A single glutamate was the only acidic residue in the binding site, a mostly helical surface rich in alanine and leucine. The target was a helix-turn-helix domain-containing protein from Streptomyces, and the design was a 78-residue minibinder. All structures and binding outcomes here were computed, and none was measured.

Target sequence: MPAANLEESVCGGYRAGRPAAAGGEALAALLGSTRARVLVHVAADPTATATDLVHRLGVSAATVSQHASVLRRSGLITTRRTGGSVRHAVTSLGHAVLDAHGMDGAR

Starting design: MSEEEYILKLLKKKIKKFKKEIEESGGKGFDKDKVFVELIKEFQEKISKIEDEEERERGAKIFAKELREFAEYVKERQ

Predicted structure:
Amino acid sequence: MPAANLEESVCGGYRAGRPAAAGGEALAALLGSTRARVLVHVAADPTATATDLVHRLGVSAATVSQHASVLRRSGLITTRRTGGSVRHAVTSLGHAVLDAHGMDGAR
Amino acid sequence: MSEEEYILKLLKKKIKKFKKEIEESGGKGFDKDKVFVELIKEFQEKISKIEDEEERERGAKIFAKELREFAEYVKERQ
């Protein structure tokens, strides 16, 4: 009865050029390309500061801050300040959204 | 009807309304930030009130799947 192995969950989170690429395009269409990249990078490195994100994304600090604000207000990330550093973390809903788009690799 | 099924019904109704707005406007005047905030924030607030953790997690996953389908719809209309 395993002929319906579409539920094979174990391709190591990868399938040749399929869910990750298509999901990334859909997420970018929904959120905007830069905002989607912010969310993905926050998920990939929970220890990253906002300054780290600026350098990794190659955009201004104002741009990172504006997109993070939208993500925070919608409930996909939280933001905290510690000793002059700003850090973001993806919420459980944010992880669910990323996972549904094939992009939640930071778990 | 469980709480997660009710929340899902509300989600599908809201997405249907947004799709109608997109179609009627021809894509102009559609405020993606408003839709994003209204859909995600409202559902996070509703899901957070569910006491049972497993039900909350199922609700979040189902919401995210519906959001992925909506994102595909939006992508096709770019």

At the start, the binder's second helix lay against the target's Leu31, Ser74 and Leu76, while its third crossed Leu93, Val97, Leu30 and Ala26. Salt bridges joined binder Asp33 to target Arg35 and binder Lys75 to target Glu25.

The binder was first altered by Lys41Met and Gln44Asn, both in the second helix. Its predicted grip on the target tightened. Lys41 had rested on the target's Ser74, and methionine reached Arg73 as well. The shorter Asn44 kept the target's Leu93 but left Gly75. Removing a positive charge beside an arginine may have helped, though the two effects could not be separated. Both substitutions were carried forward.

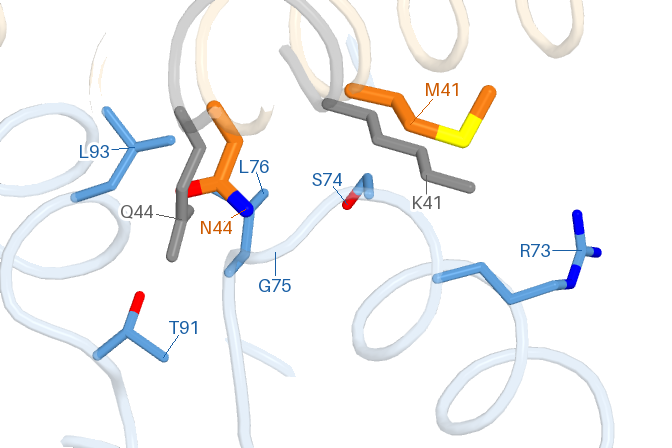
Lys41Met and Gln44Asn near target Arg73, Ser74, Gly75 and Leu93, with old side chains gray, new ones orange and target residues blue. Dashes in these pictures mark polar contacts in a single prediction; the description keeps to bonds found in a majority of the models.

Bearing Asp33Val, the binder was predicted to bind less strongly. Valine packed against the target's Leu31 but gave up the salt bridge to Arg35, apparently a poor exchange in this setting. The aspartate stayed.

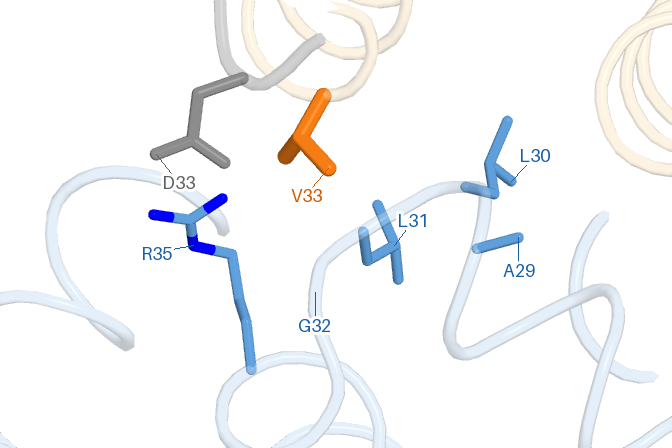
Asp33Val beside target Leu31, Gly32 and Arg35.

Next came Ala60Lys, in the third helix. Relative to the best design so far, computed affinity rose. Alanine had only grazed the target's Leu93 and Ala96. Lysine laid its aliphatic stem on Leu93 and hydrogen-bonded to the target's Ser92, as binder Glu57 now did too. The longer side chain seemed to span a gap, and it was kept.

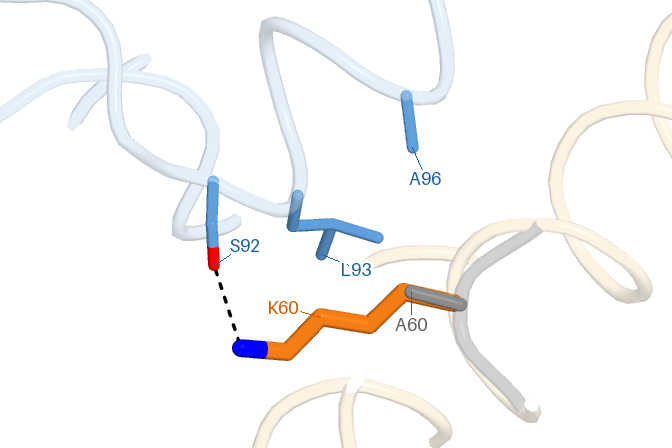
Ala60Lys with target Ser92, Leu93 and Ala96.

Ile40Leu and Arg68Phe were made together, and the modelled grip loosened. Leu40 touched the target's Ser74 and Leu76 just as isoleucine had. Phe68 spread over a broad patch including the target's Leu27, Leu30 and Val97, but could not make arginine's hydrogen bond to the Ala100 backbone. Binder Glu72 also slipped off Ala26. The added nonpolar contact did not yield a better design, and neither substitution was retained.

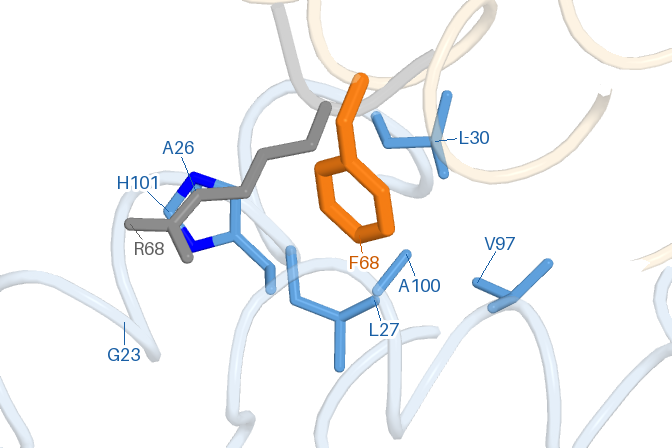
Arg68Phe among target Ala26, Leu27, Leu30, Val97, Ala100 and His101.

With Phe43Asp in the second helix, the binder was expected to bind far less strongly. The ring had packed on the target's Leu93, whereas aspartate found no stable partner, and the bond from binder Glu57 to Ser92 disappeared. A short, charged group was probably ill suited to covering a leucine. Phe43 remained.

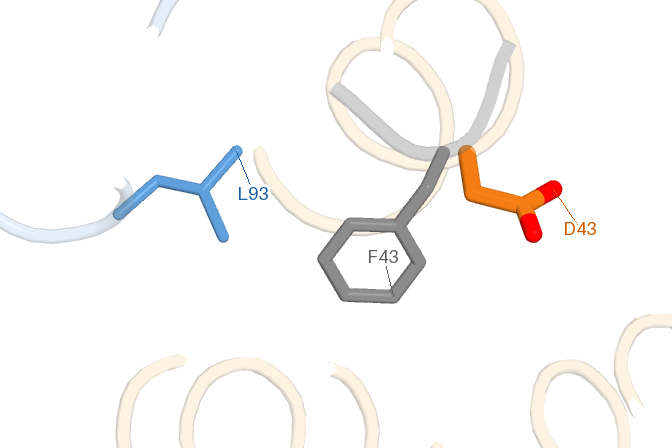
Phe43Asp beside target Leu93.

Lys60Arg left predicted affinity about where it was. Arginine packed on the target's Ser92 and Leu93, although neither it nor binder Glu57 hydrogen-bonded to the serine. This suggested that reaching these residues mattered more than those particular bonds. Lysine was retained.

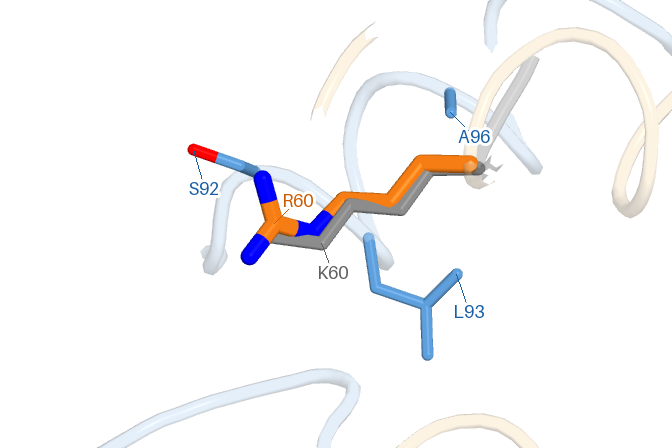
Lys60Arg with target Ser92, Leu93 and Ala96.

The binder was then altered by Asp33Val and Ala64Gly, and its computed grip loosened greatly. In the best design so far, Asp33 no longer bridged to the target's Arg35 and only brushed Leu31 and Gly32. Valine made little contact either. Glycine lost alanine's packing on the target's Ala96 and Val97, and the binder moved to a different pose. The missing methyl may have helped seat the third helix in this background. The pair was discarded.

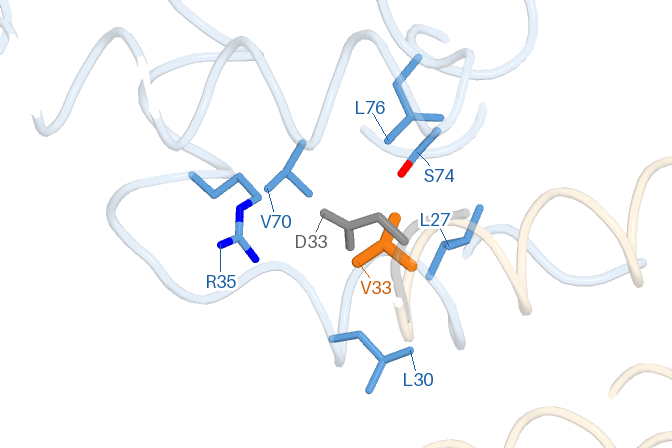
Asp33Val near target Leu30 and Arg35, with the old binder laid onto the new pose.

A variant bearing Met41Lys and Asn44Gly was predicted to bind less strongly. Lysine touched the target's Arg73 and Ser74, so reaching the arginine was not unique to methionine. Gly44 scarcely met the target's Leu93, and binder Phe43 lost that leucine too. Thinner cover there, or the restored charge near Arg73, could explain the decline. Met41 and Asn44 stayed.

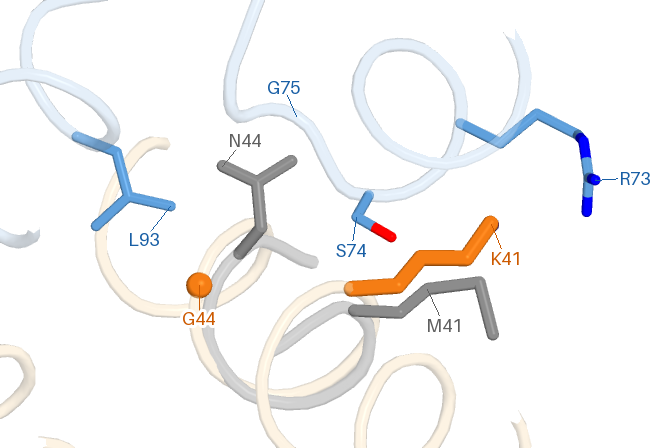
Met41Lys and Asn44Gly by target Arg73, Ser74, Gly75 and Leu93.

Phe43Lys, Phe63Tyr and Lys65Arg came next, and modelled affinity fell steeply. Lys43, like aspartate before it, failed to hold the target's Leu93. Tyr63 still packed on that leucine, and position 65 remained at the fringe of the target's Ala100. The salt bridge from binder Lys75 to Glu25 also broke. The result fitted a need for nonpolar bulk at position 43, without isolating it. None of the three was kept.

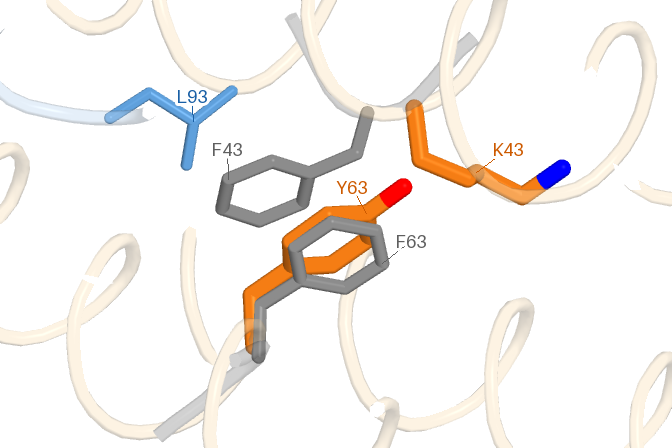
Phe43Lys and Phe63Tyr around target Leu93.

Asp33Trp, Leu67Thr and Glu72Met greatly weakened the predicted grip. No reliable pose emerged, so the new contacts could not be read. Leu67 had packed on the target's Leu30, and Glu72 on Ala26. A small polar threonine may have left Leu30 poorly covered, or tryptophan may have crowded Leu31 and Gly32. The variant was dropped.

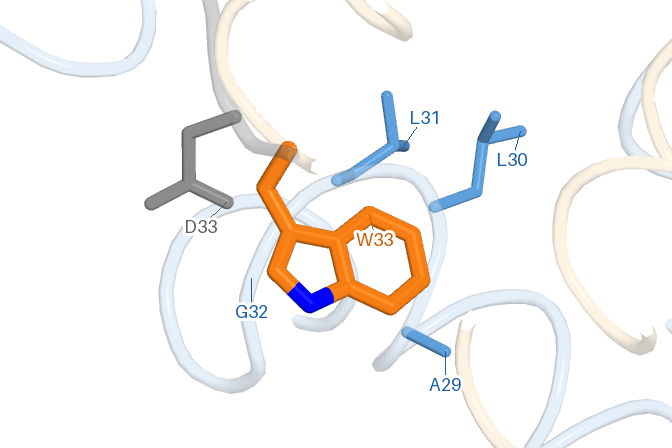
Asp33Trp near target Leu31 and Gly32, with the variant laid onto the earlier design's pose.

Carrying Phe63Tyr and Lys65Tyr, the binder was expected to bind much less strongly. The substituted positions changed little in their contacts, with Tyr63 on the target's Leu93 and Tyr65 just grazing Ala100. Elsewhere, binder Phe43 lost Leu93, Val37 lost Val70 and Glu57 lost Ser92. The extra hydroxyl at position 63 may have disturbed neighboring packing, but it was never tried alone. Both substitutions were rejected.

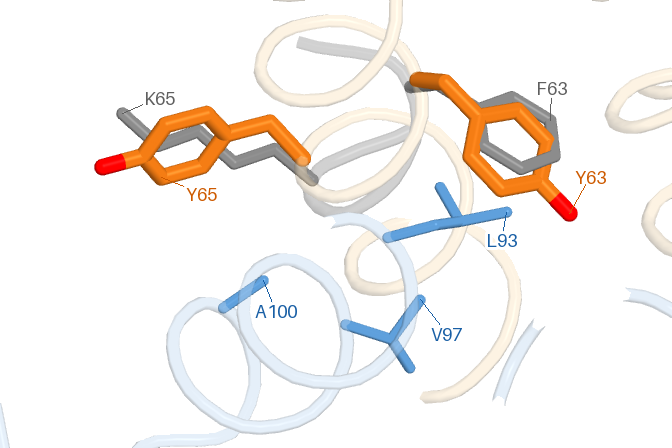
Phe63Tyr and Lys65Tyr near target Leu93, Val97 and Ala100.

With Phe36Met, Asn44Glu and Glu72Leu, computed affinity dropped sharply. The original side chains had contacted the target's Leu30, Leu93 and Ala26, respectively, but the variant could not be placed with confidence. A charge beside Leu93 was one possible cause among the three substitutions. The best design so far stood.

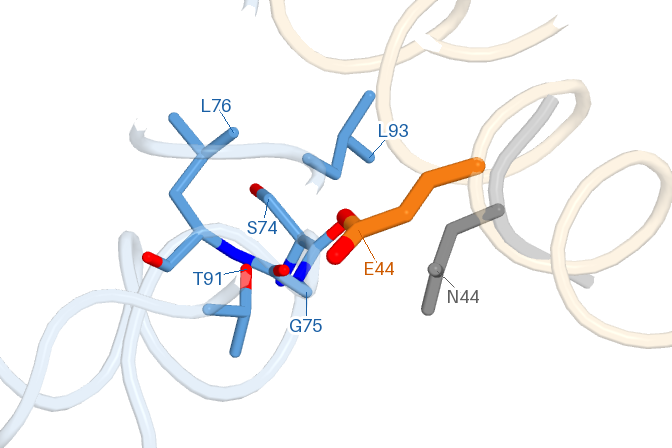
Asn44Glu near target Ser74, Gly75 and Leu93, with the variant laid onto the earlier design's pose.

The binder was next altered by Asp33Val, Phe36Ser and Ala64Gly. Its predicted grip tightened. Val33 packed on the target's Leu31 and Gly32, Ser36 kept contact with Leu30, and Gly64 only skimmed Ala96, Val97 and Ala100. Binder Asn44 gained Ser74, Leu67 gained Val97, and Arg68 packed on Ala100.

The same Asp33Val and Ala64Gly pair had fared very poorly with Phe36 present, so Phe36Ser made the difference in this background. Removing the ring plausibly let both helices settle closer, though serine was not tried by itself. All three substitutions were carried forward.

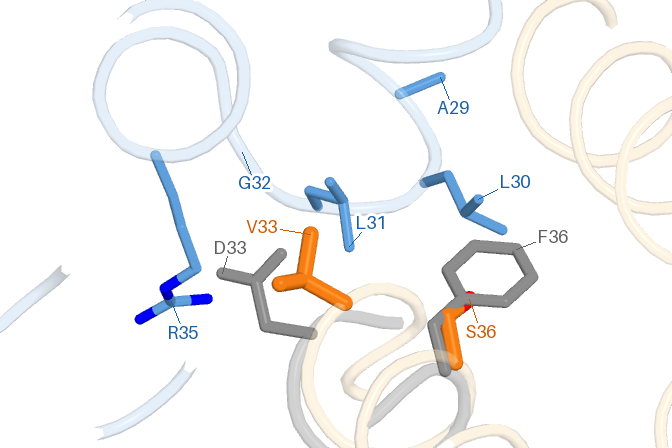
Asp33Val and Phe36Ser against target Leu30, Leu31 and Gly32.

Bearing Asn44Leu, this new design was predicted to bind far less strongly. Asparagine had fitted against the target's Ser74, Gly75 and Leu93, while the leucine variant gave no dependable pose. A compact amide probably suited this partly polar spot, beside a target loop, better than a branched hydrocarbon. Asn44 was kept.

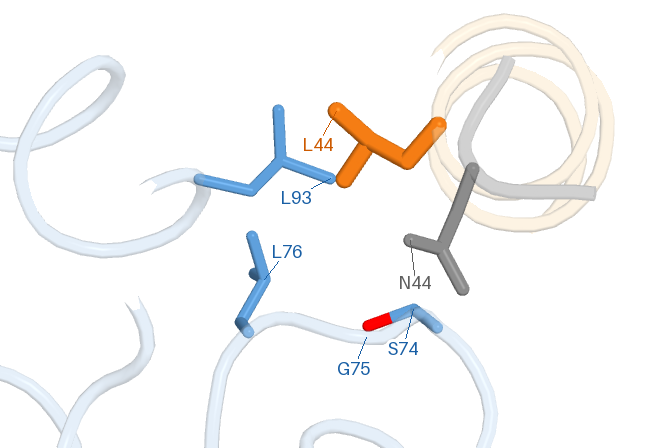
Asn44Leu with target Ser74, Gly75, Leu76 and Leu93.

Ser36Arg, Lys60Tyr and Arg68Lys together lowered modelled affinity by a wide margin. Arg36 gained hydrogen bonds to the backbone of the target's Ala29 and Leu30. Tyr60 and Lys68 kept their packing but lost the bonds to the target's Ser92 and Ala100, respectively. Binder Phe43 and Leu67 also came away from Leu93 and Val97. Renewed bulk at position 36 may have propped the interface open, although any of the three could have contributed. None was adopted.

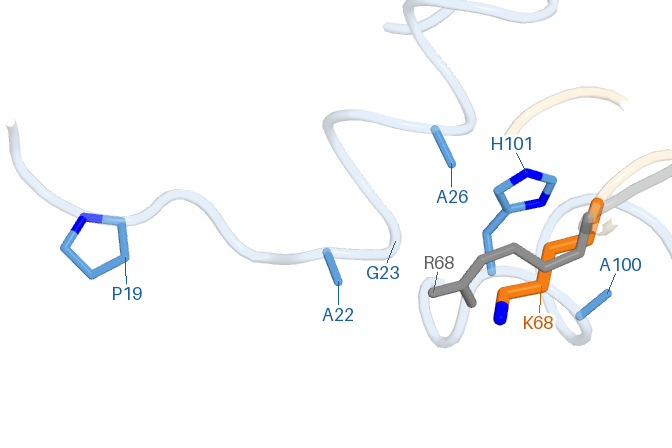
Arg68Lys near target Ala26, Ala100 and His101.

Lys61Phe, in the third helix, left the computed grip essentially unchanged. Both side chains made only glancing contact with the target's Ala96, so the ring apparently had little surface to bury. Lys61 stayed.

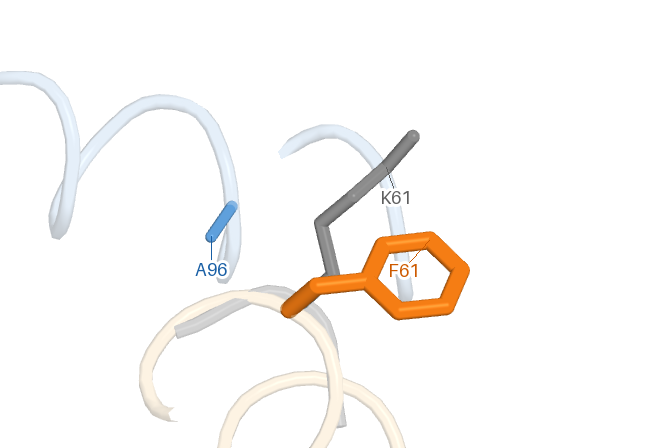
Lys61Phe beside target Ala96.

The best design overall combined Asp33Val, Phe36Ser, Lys41Met, Gln44Asn, Ala60Lys and Ala64Gly. It had a confidently modelled interface and was predicted to bind far better than the starting design.

Final design: MSEEEYILKLLKKKIKKFKKEIEESGGKGFDKVKVSVELIMEFNEKISKIEDEEERERGKKIFGKELREFAEYVKERQ

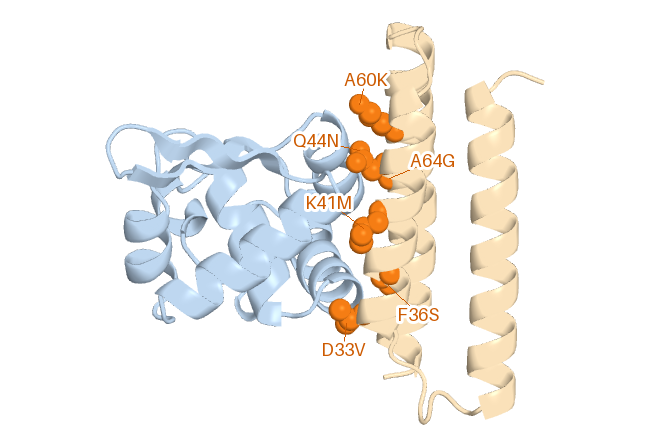
The final complex, with the target pale blue, the binder pale orange and side chains that differ from the start as orange spheres.

For this target, the predictions favored surrounding its Leu93 with binder phenylalanines at 43 and 63, a compact asparagine at 44, and a long lysine or arginine at 60 that also reached Ser92. Binder Ile40 and Met41 covered the target's Ser74 region, and Leu67 and Ala71 covered its Leu30. Every leading design kept Arg68, which reached the target's Ala100 backbone, and Lys75, opposite Glu25, although neither was substituted alone.

A small serine at binder position 36 was favored in the company of Val33 and Gly64, a pair to avoid while Phe36 remained. The predictions also argued against aspartate at 43 and leucine at 44 and, less directly, against lysine at 43, tyrosine at 63 and replacing Arg68. Extra hydrophobic bulk at peripheral position 61 brought no predicted gain.